# Designing a minibinder for a DUF1398 family protein

Target, a DUF1398 family protein from Polynucleobacter sp.: MIDQNTKTVIEACAQKSHDGLITFPEVLGQLVSVGVQSYFVDYRLAYITYYLNSNEAYQIPTEMPTLPVPSPFKKEEMISAIRRAQGDQVRYPEFLRLTMLAGCVGYTVWITGKHVTYFGAQGETHIEHFPGQ

Starting binder, 84 residues: MMTEEEFWERFERLVDDFERRAARAGPEERQRLAERFFRRALRLAYRYARSGPRSQWGLVAVYQFALEAGLSAAEIQAIQRELQ

Co-folded model of the target and the binder:
Amino acid sequence: MIDQNTKTVIEACAQKSHDGLITFPEVLGQLVSVGVQSYFVDYRLAYITYYLNSNEAYQIPTEMPTLPVPSPFKKEEMISAIRRAQGDQVRYPEFLRLTMLAGCVGYTVWITGKHVTYFGAQGETHIEHFPGQ
Amino acid sequence: MMTEEEFWERFERLVDDFERRAARAGPEERQRLAERFFRRALRLAYRYARSGPRSQWGLVAVYQFALEAGLSAAEIQAIQRELQ
């Protein structure tokens, strides 16, 4: 059973991301501190599923853009959106919209695995590794 | 102002110091060493994080190594709350 503090941190991180009040590395630091191993953002379901080191899972609803229907997966447009987000040129809600327009249907942040996998509807993938250490 | 290179060099020294001391420590001392490491590393990472968005990856690394050093998520959270 997942404790209340863990749920509170997870929910706060998700809300702050949508409000533009927290950066991606800050989110990852908070999630690691409460034992999150990975999480999947499902664009079509509009949910985020967090997987803990305890092998428990916690799922919350999330806001998704109202621009429906996946486009074909366009890797160059995916990369452009990611680079703009990394450069602080777009906030999280716009990042979601841009990646959705590029054909993304979801992504998994592998916190322990130190990378992000973005998925297209036909199983296409694009992998972004965390910055070097 | 701390540079990226300076942060990673100092963080690596903290990890090396912990590993050297922990190798010779019994369980209780190992726990104290891990907590001391995490407090020091977390303070260093907070200072570095002031340099910009990219520098916040230092916090990610510190939390990840705290788990490798043997701290539980509950212990990490307790220390984090103490320093905030």
């Amino acid at each position: 059973m997942i404790d209340q503090n863990t749920k509170t941190v997870i929910e706060a991180c998700a809300q702050k991301s949508h409000d533009g009040l927290i950066t991606f590395p800050e989110v990852l630091g908070q999630l690691v501190s409460v034992g999150v191993q990975s999480y999947f953002v499902d664009y079509r379901l509009a949910y985020i599923t967090y997987y803990l080191n305890s092998n428990e899972a916690y799922q919350i609803p999330t806001e998704m853009p109202t621009l429906p229907v996946p486009s074909p997966f366009k890797k160059e447009e995916m990369i452009s959106a990611i680079r703009r987000a990394q450069g602080d040129q777009v906030r999280y809600p716009e990042f979601l919209r841009l990646t959705m327009l590029a054909g993304c249907v979801g992504y998994t942040v592998w916190i322990t695995g130190k990378h992000v996998t973005y998925f297209g509807a036909q199983g296409e993938t694009h992998i972004e590794h965390f910055p070097g250490q | 102002m701390m540079t990226e290179e300076e942060f990673w060099e100092r963080f690596e020294r903290l990890v090396d110091d912990f590993e050297r001391r922990a190798a010779r420590a019994g369980p209780e001392e190992r726990q104290r060493l891990a907590e001391r490491f995490f407090r020091r590393a977390l303070r260093l990472a907070y200072r570095y994080a002031r340099s910009g968005p990219r520098s916040q990856w230092g916090l990610v690394a510190v939390y990840q190594f705290a788990l490798e050093a043997g701290l539980s998520a509950a212990e990490i959270q307790a220390i984090q709350r103490e320093l905030q």

The site centers on a helical stretch of the target from Phe24 to Val34, with Thr23, Asp88, Phe130 and Pro131 in nearby loops and Lys114 on a strand. The binder faces it with helices 3 and 4. All structures and binding effects here are computed, and none has been tested experimentally. Each mutant is built on, and compared with, the template: the best design so far.

## 1. W57R

Q: Binder Trp57, on helix 3, rests against target Phe24, Pro25, Leu28, Phe130 and Pro131. What's the binding verdict on W57R?

A: Unfavorable: weaker predicted binding. The mutant finds no reliable placement on the target. A flexible, charged arginine is probably a poor substitute for a broad ring on this nonpolar patch. Trp57 stays.

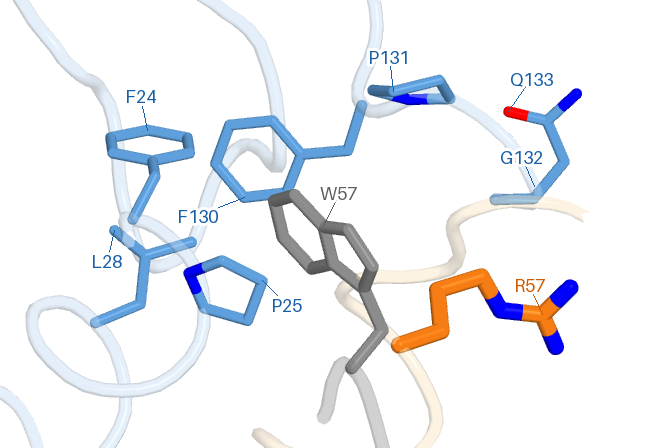
W57R near target Phe24, Pro25, Leu28, Phe130 and Pro131, with the old side chain gray, the new one orange and target residues blue. Dashes in these pictures mark polar contacts in a single prediction; the text goes by what most predictions agree on, which may be fewer bonds.

## 2. E19R

Q: Binder Glu19, on helix 1, has no lasting contact with the target. Does E19R strengthen the binder's hold?

A: No, predicted binding stays roughly where it was. Arg19 makes no lasting contact either, so the charge reversal is probably too remote to matter. The template is unchanged.

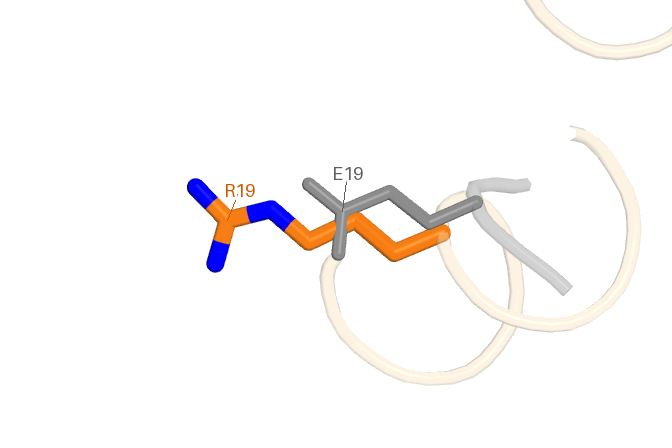
E19R, with no target residue close enough to draw.

## 3. Q56M

Q: Binder Gln56, on helix 3, lies against target Thr23, Pro25 and Glu26, hydrogen-bonding to Thr23 and Glu26. If the binder carried Q56M, would binding get stronger?

A: No, it is predicted to weaken, and the modeled placement becomes uncertain. Methionine has similar reach but lacks the amide, which suggests that this spot needs hydrogen bonding as well as packing. Gln56 stays.

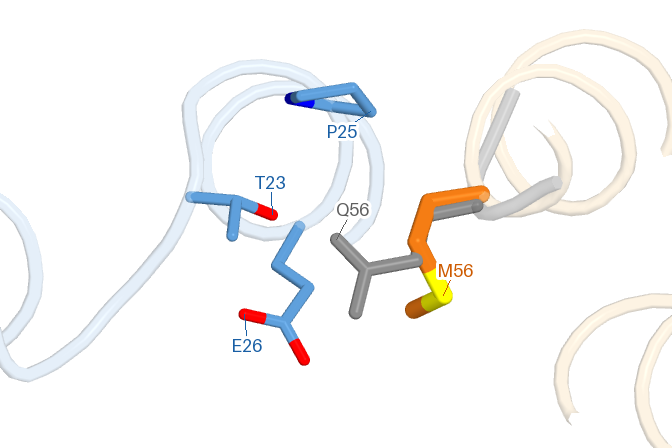
Q56M beside target Thr23, Pro25 and Glu26.

## 4. P53I

Q: Binder Pro53, on helix 3, only grazes target Pro25. Please excuse the basic question, but what does P53I do to affinity?

A: It raises the predicted affinity. Ile53 nestles against target Thr23, Pro25 and Asp88. Its branched hydrocarbon side chain likely covers surface that the compact proline ring leaves open. P53I enters the template.

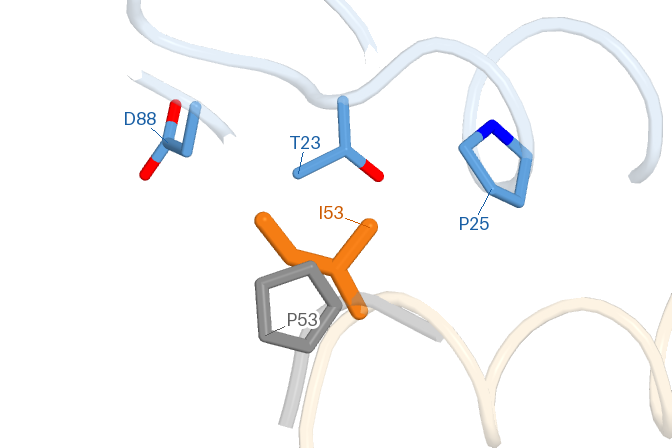
P53I with target Thr23, Pro25 and Asp88.

## 5. R54K+Q77K

Q: Binder Arg54, on helix 3, brushes target Pro131, while Gln77, on helix 4, hydrogen-bonds to the backbone of target Ser33. True or false: R54K+Q77K would outperform the template.

A: False, it is predicted to underperform. Lys54 has no lasting contact, and Lys77 leans on target Asn5 without the backbone bond. Binder Glu68 gains a salt bridge to target Lys114, but binder Tyr63 comes off Ser33. The losses around Ser33 may outweigh the gain, though neither replacement can be blamed alone. Both are dropped.

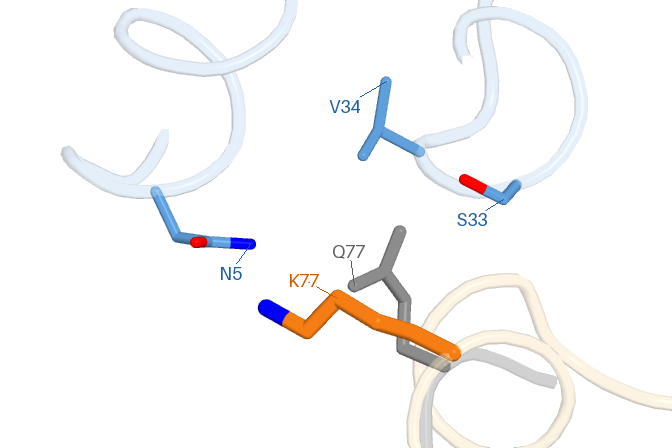
Q77K near target Asn5, Ser33 and Val34.

## 6. W57V

Q: Binder Trp57 covers target Phe24, Pro25, Leu28, Phe130 and Pro131. What's the verdict on W57V?

A: Strongly unfavorable: much weaker predicted binding, with no dependable docking arrangement. Valine is nonpolar, but probably far too small to span the patch. The template keeps tryptophan.

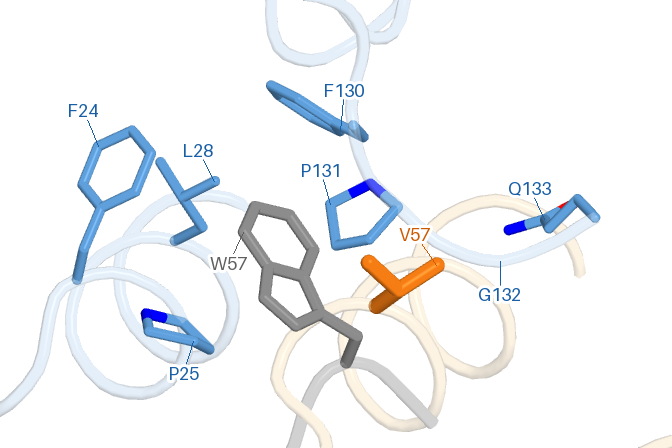
W57V overlaid on the template's pose, near target Phe24, Pro25, Leu28, Phe130 and Pro131.

## 7. Q56E

Q: Binder Gln56 hydrogen-bonds to target Thr23 and Glu26 and lies against Pro25. Does Q56E strengthen binding?

A: No, modeled binding gets weaker. Glu56 preserves the packing and the Thr23 bond, but loses the Glu26 bond and puts its negative charge beside that acidic residue. Binder Ile53 also slips off Thr23 and Pro25. Repulsion is the likely cause, since the side chain's shape hardly changes. Gln56 remains.

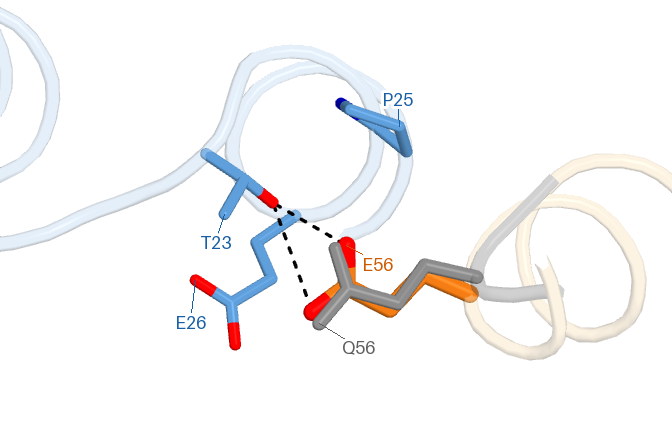
Q56E beside target Thr23, Pro25 and Glu26.

## 8. Q56N+F65I

Q: Binder Gln56 meets target Thr23, Pro25 and Glu26, whereas Phe65, also on helix 3, has no lasting target contact. With Q56N+F65I, would binding get stronger?

A: No, it is expected to weaken sharply, and the complex cannot be modeled with confidence. Asparagine's shorter side chain may leave its amide out of reach of the target, or Ile65 may disturb the binder's own packing. This mutant cannot separate those explanations, and neither replacement is kept.

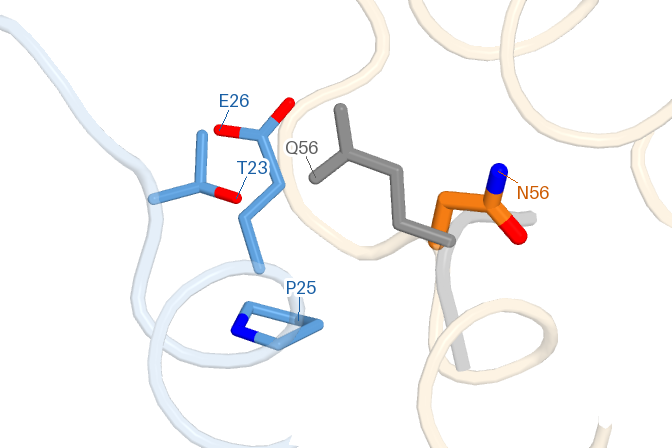
Q56N near target Thr23, Pro25 and Glu26.

## 9. Q56L

Q: Binder Gln56 offers its amide to target Thr23 and Glu26 while touching Pro25. What does Q56L do to affinity?

A: It greatly reduces predicted affinity, leaving no well-defined binding position. Like methionine, leucine has no amide for these polar partners, and its branched shape may fit less easily. The template is unchanged.

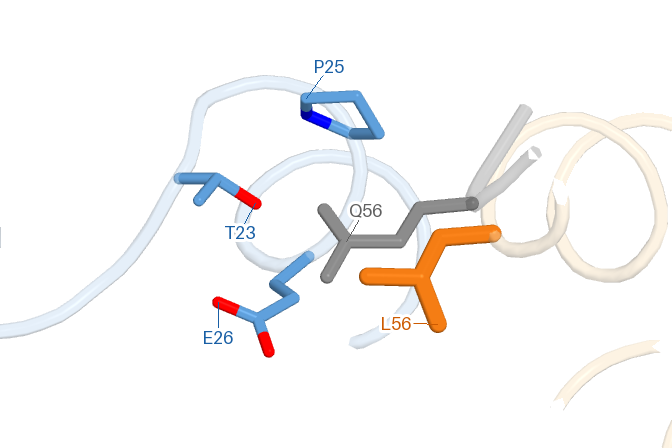
Q56L with target Thr23, Pro25 and Glu26.

## 10. W57I

Q: Binder Trp57 spans target Phe24, Pro25, Leu28, Phe130 and Pro131. True or false: W57I would outperform the template.

A: False, it is predicted to fall far behind, with no convincing placement. Together with the arginine and valine mutants, this suggests that the patch needs a large, flat surface and that nonpolar character alone is insufficient. Trp57 is retained.

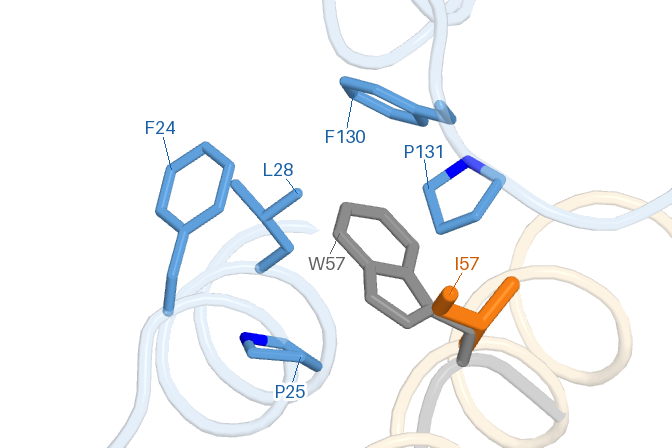
W57I overlaid on the template's pose, near target Phe24, Pro25, Leu28, Phe130 and Pro131.

## 11. L67R

Q: Binder Leu67, on helix 3, makes only glancing contact with target Val32 and Asn53. What's the verdict on L67R?

A: Favorable: stronger predicted binding. Arg67 hydrogen-bonds to the backbone of target Ser33. Carbonyl oxygens near a helix's end are often free to accept such bonds, so arginine's long reach and donor groups probably suit this spot.

Other contacts shift too. Binder Gln64 moves its packing from target Lys114 to Val32, and binder Gln80 gains a hydrogen bond to target Gln30. Binder Gln56 loses its bond to Glu26, and Gln77 its bond to the Ser33 backbone. L67R joins the template.

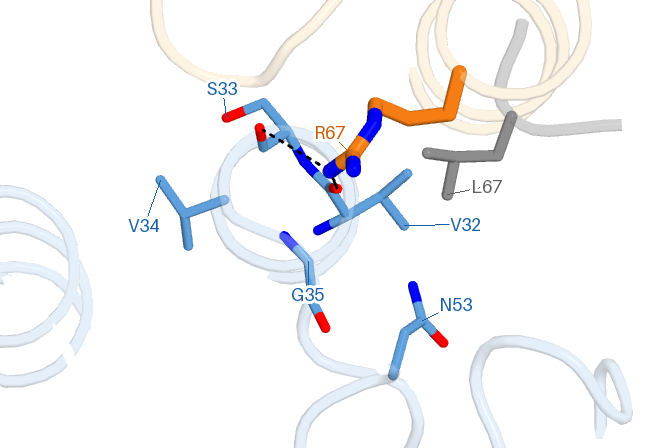
L67R near target Val32, Ser33, Val34, Gly35 and Asn53.

## 12. Q64E

Q: Binder Gln64, on helix 3, touches target Val32 and hydrogen-bonds to the backbone of target Ile111. Does Q64E strengthen binding?

A: Yes, by a large margin in the prediction. Glu64 stays against Val32 and trades the backbone bond for a salt bridge with target Lys114. Binder Tyr63 also gains a hydrogen bond to target Gln30. The same glutamine-to-glutamate swap meets a like charge at position 56 and an opposite charge here, which probably explains the contrast. Q64E is carried forward.

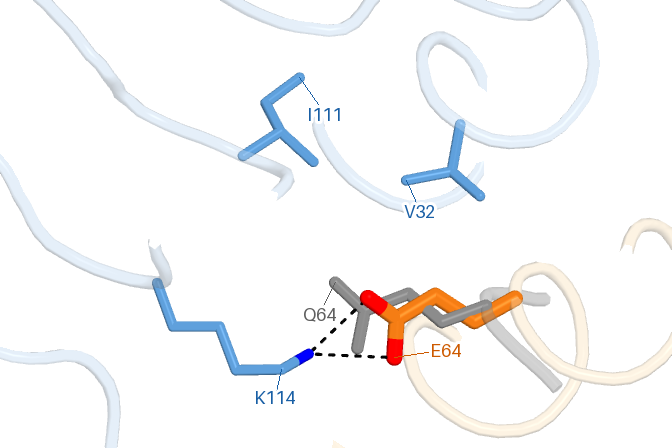
Q64E with target Val32, Ile111 and Lys114.

## 13. R67A

Q: Binder Arg67 lies against target Ser33 and hydrogen-bonds to its backbone. If the binder carried R67A, would binding get stronger?

A: No, computed binding weakens greatly. Ala67 makes no lasting target contact. A methyl group can supply neither the reach nor the hydrogen bond, which likely accounts for the drop. Arg67 stays.

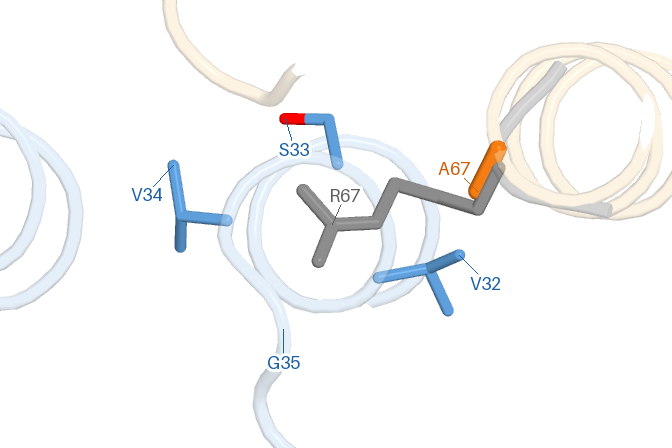
R67A near target Val32, Ser33, Val34 and Gly35.

## 14. E5R+Y46R

Q: Neither binder Glu5, on helix 1, nor binder Tyr46, on helix 2, has lasting contact with the target. What does E5R+Y46R do to affinity?

A: It raises the predicted affinity. Neither new arginine engages the target, although binder Arg67 now also rests on target Val32. The contacts do not really explain the gain, and neither replacement can be credited alone. Both enter the template.

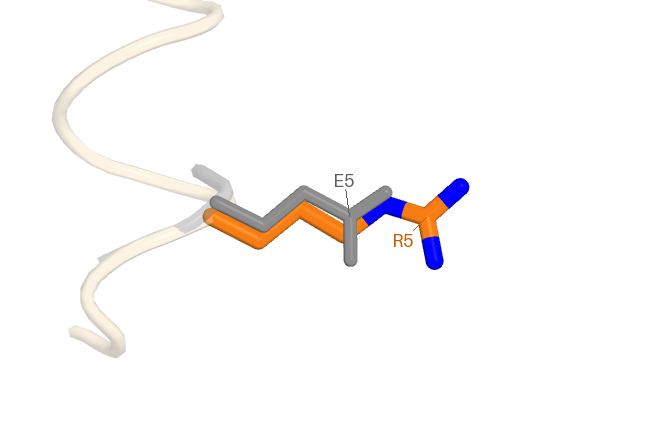
E5R, with no target residue near enough to show.

## 15. A73E+A74I

Q: On helix 4, binder Ala73 sits against target Val34, and Ala74 just brushes target Asn5. True or false: A73E+A74I would outperform the template.

A: False, it is predicted to do far worse, and its position on the target is unresolved. Both side chains grow, possibly crowding a close approach, and Glu73 would bring a charge up to nonpolar Val34. Either replacement could be responsible. Both alanines stay.

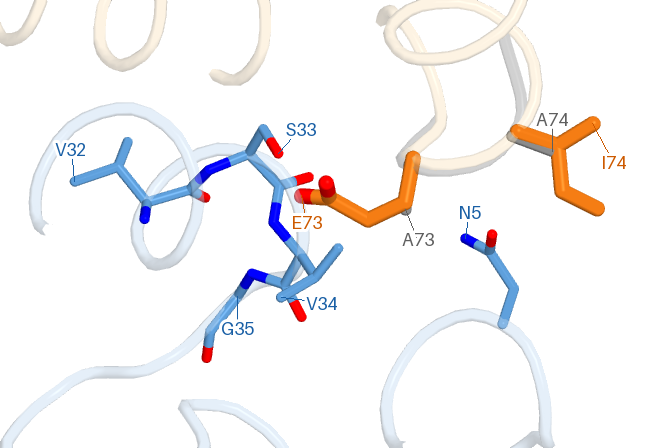
A73E+A74I overlaid on the template's pose, near target Asn5, Val32, Ser33, Val34 and Gly35.

## 16. R67F

Q: Binder Arg67 rests on target Val32 and Ser33 and hydrogen-bonds to the Ser33 backbone. What's the verdict on R67F?

A: Strongly unfavorable: much weaker predicted binding. Phe67 still touches both residues, and binder Gln77 gains contact with target Val34, but the backbone bond is gone. Leucine, alanine and phenylalanine all lack a side-chain donor, so arginine's advantage probably lies in hydrogen bonding more than bulk. R67F is dropped.

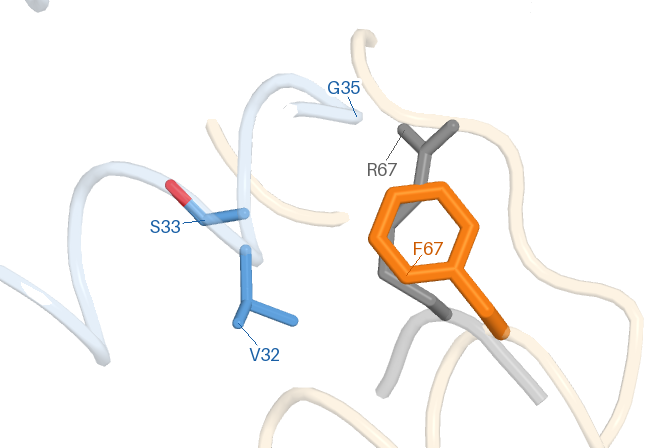
R67F beside target Val32, Ser33 and Gly35.

## The best design

The best design is mutant 14, which carries E5R+Y46R+P53I+Q64E+L67R. It is predicted to bind far better than the starting binder, with a confidently modeled interface.

Final sequence: MMTEREFWERFERLVDDFERRAARAGPEERQRLAERFFRRALRLARRYARSGIRSQWGLVAVYEFAREAGLSAAEIQAIQRELQ

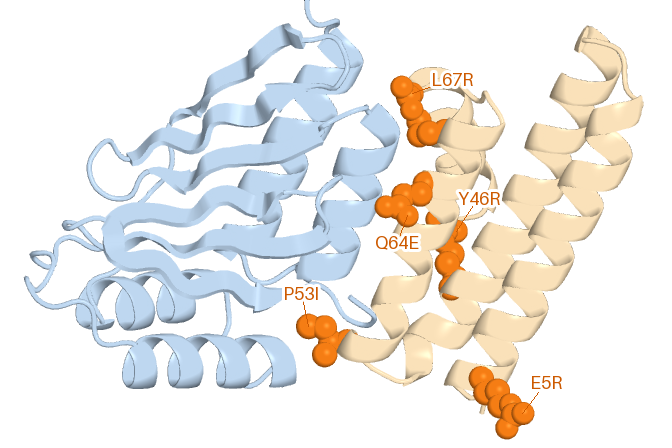
The final complex, with the target pale blue, the binder pale orange and side chains that differ from the start as orange spheres.

## What this target wants from a binder

The predictions favor an interface carried mainly by helix 3. At one end, they favor isoleucine at binder position 53 against target Thr23, Pro25 and Asp88, a neutral glutamine at 56 bonding to Thr23, and tryptophan at 57 across the nonpolar patch around Phe24 and Phe130. Farther along, they favor glutamate at 64 opposite target Lys114 and arginine at 67 reaching the Ser33 backbone.

Binder Val60 meets target Pro25 and Leu28, while binder Tyr63 covers Gly29, Val32 and Ser33 and bonds to Gln30. Helix 4 adds Ala73 against target Val34, Ile76 and Gln77 at Ser33, and Gln80 at Gln30. None of these supporting positions is varied alone, so their preferences are less certain.

The predictions disfavor smaller or charged substitutes for Trp57, nonpolar or acidic side chains at 56, and side chains at 67 that cannot donate a hydrogen bond. More tentatively, they warn against enlarging positions 73 and 74 together.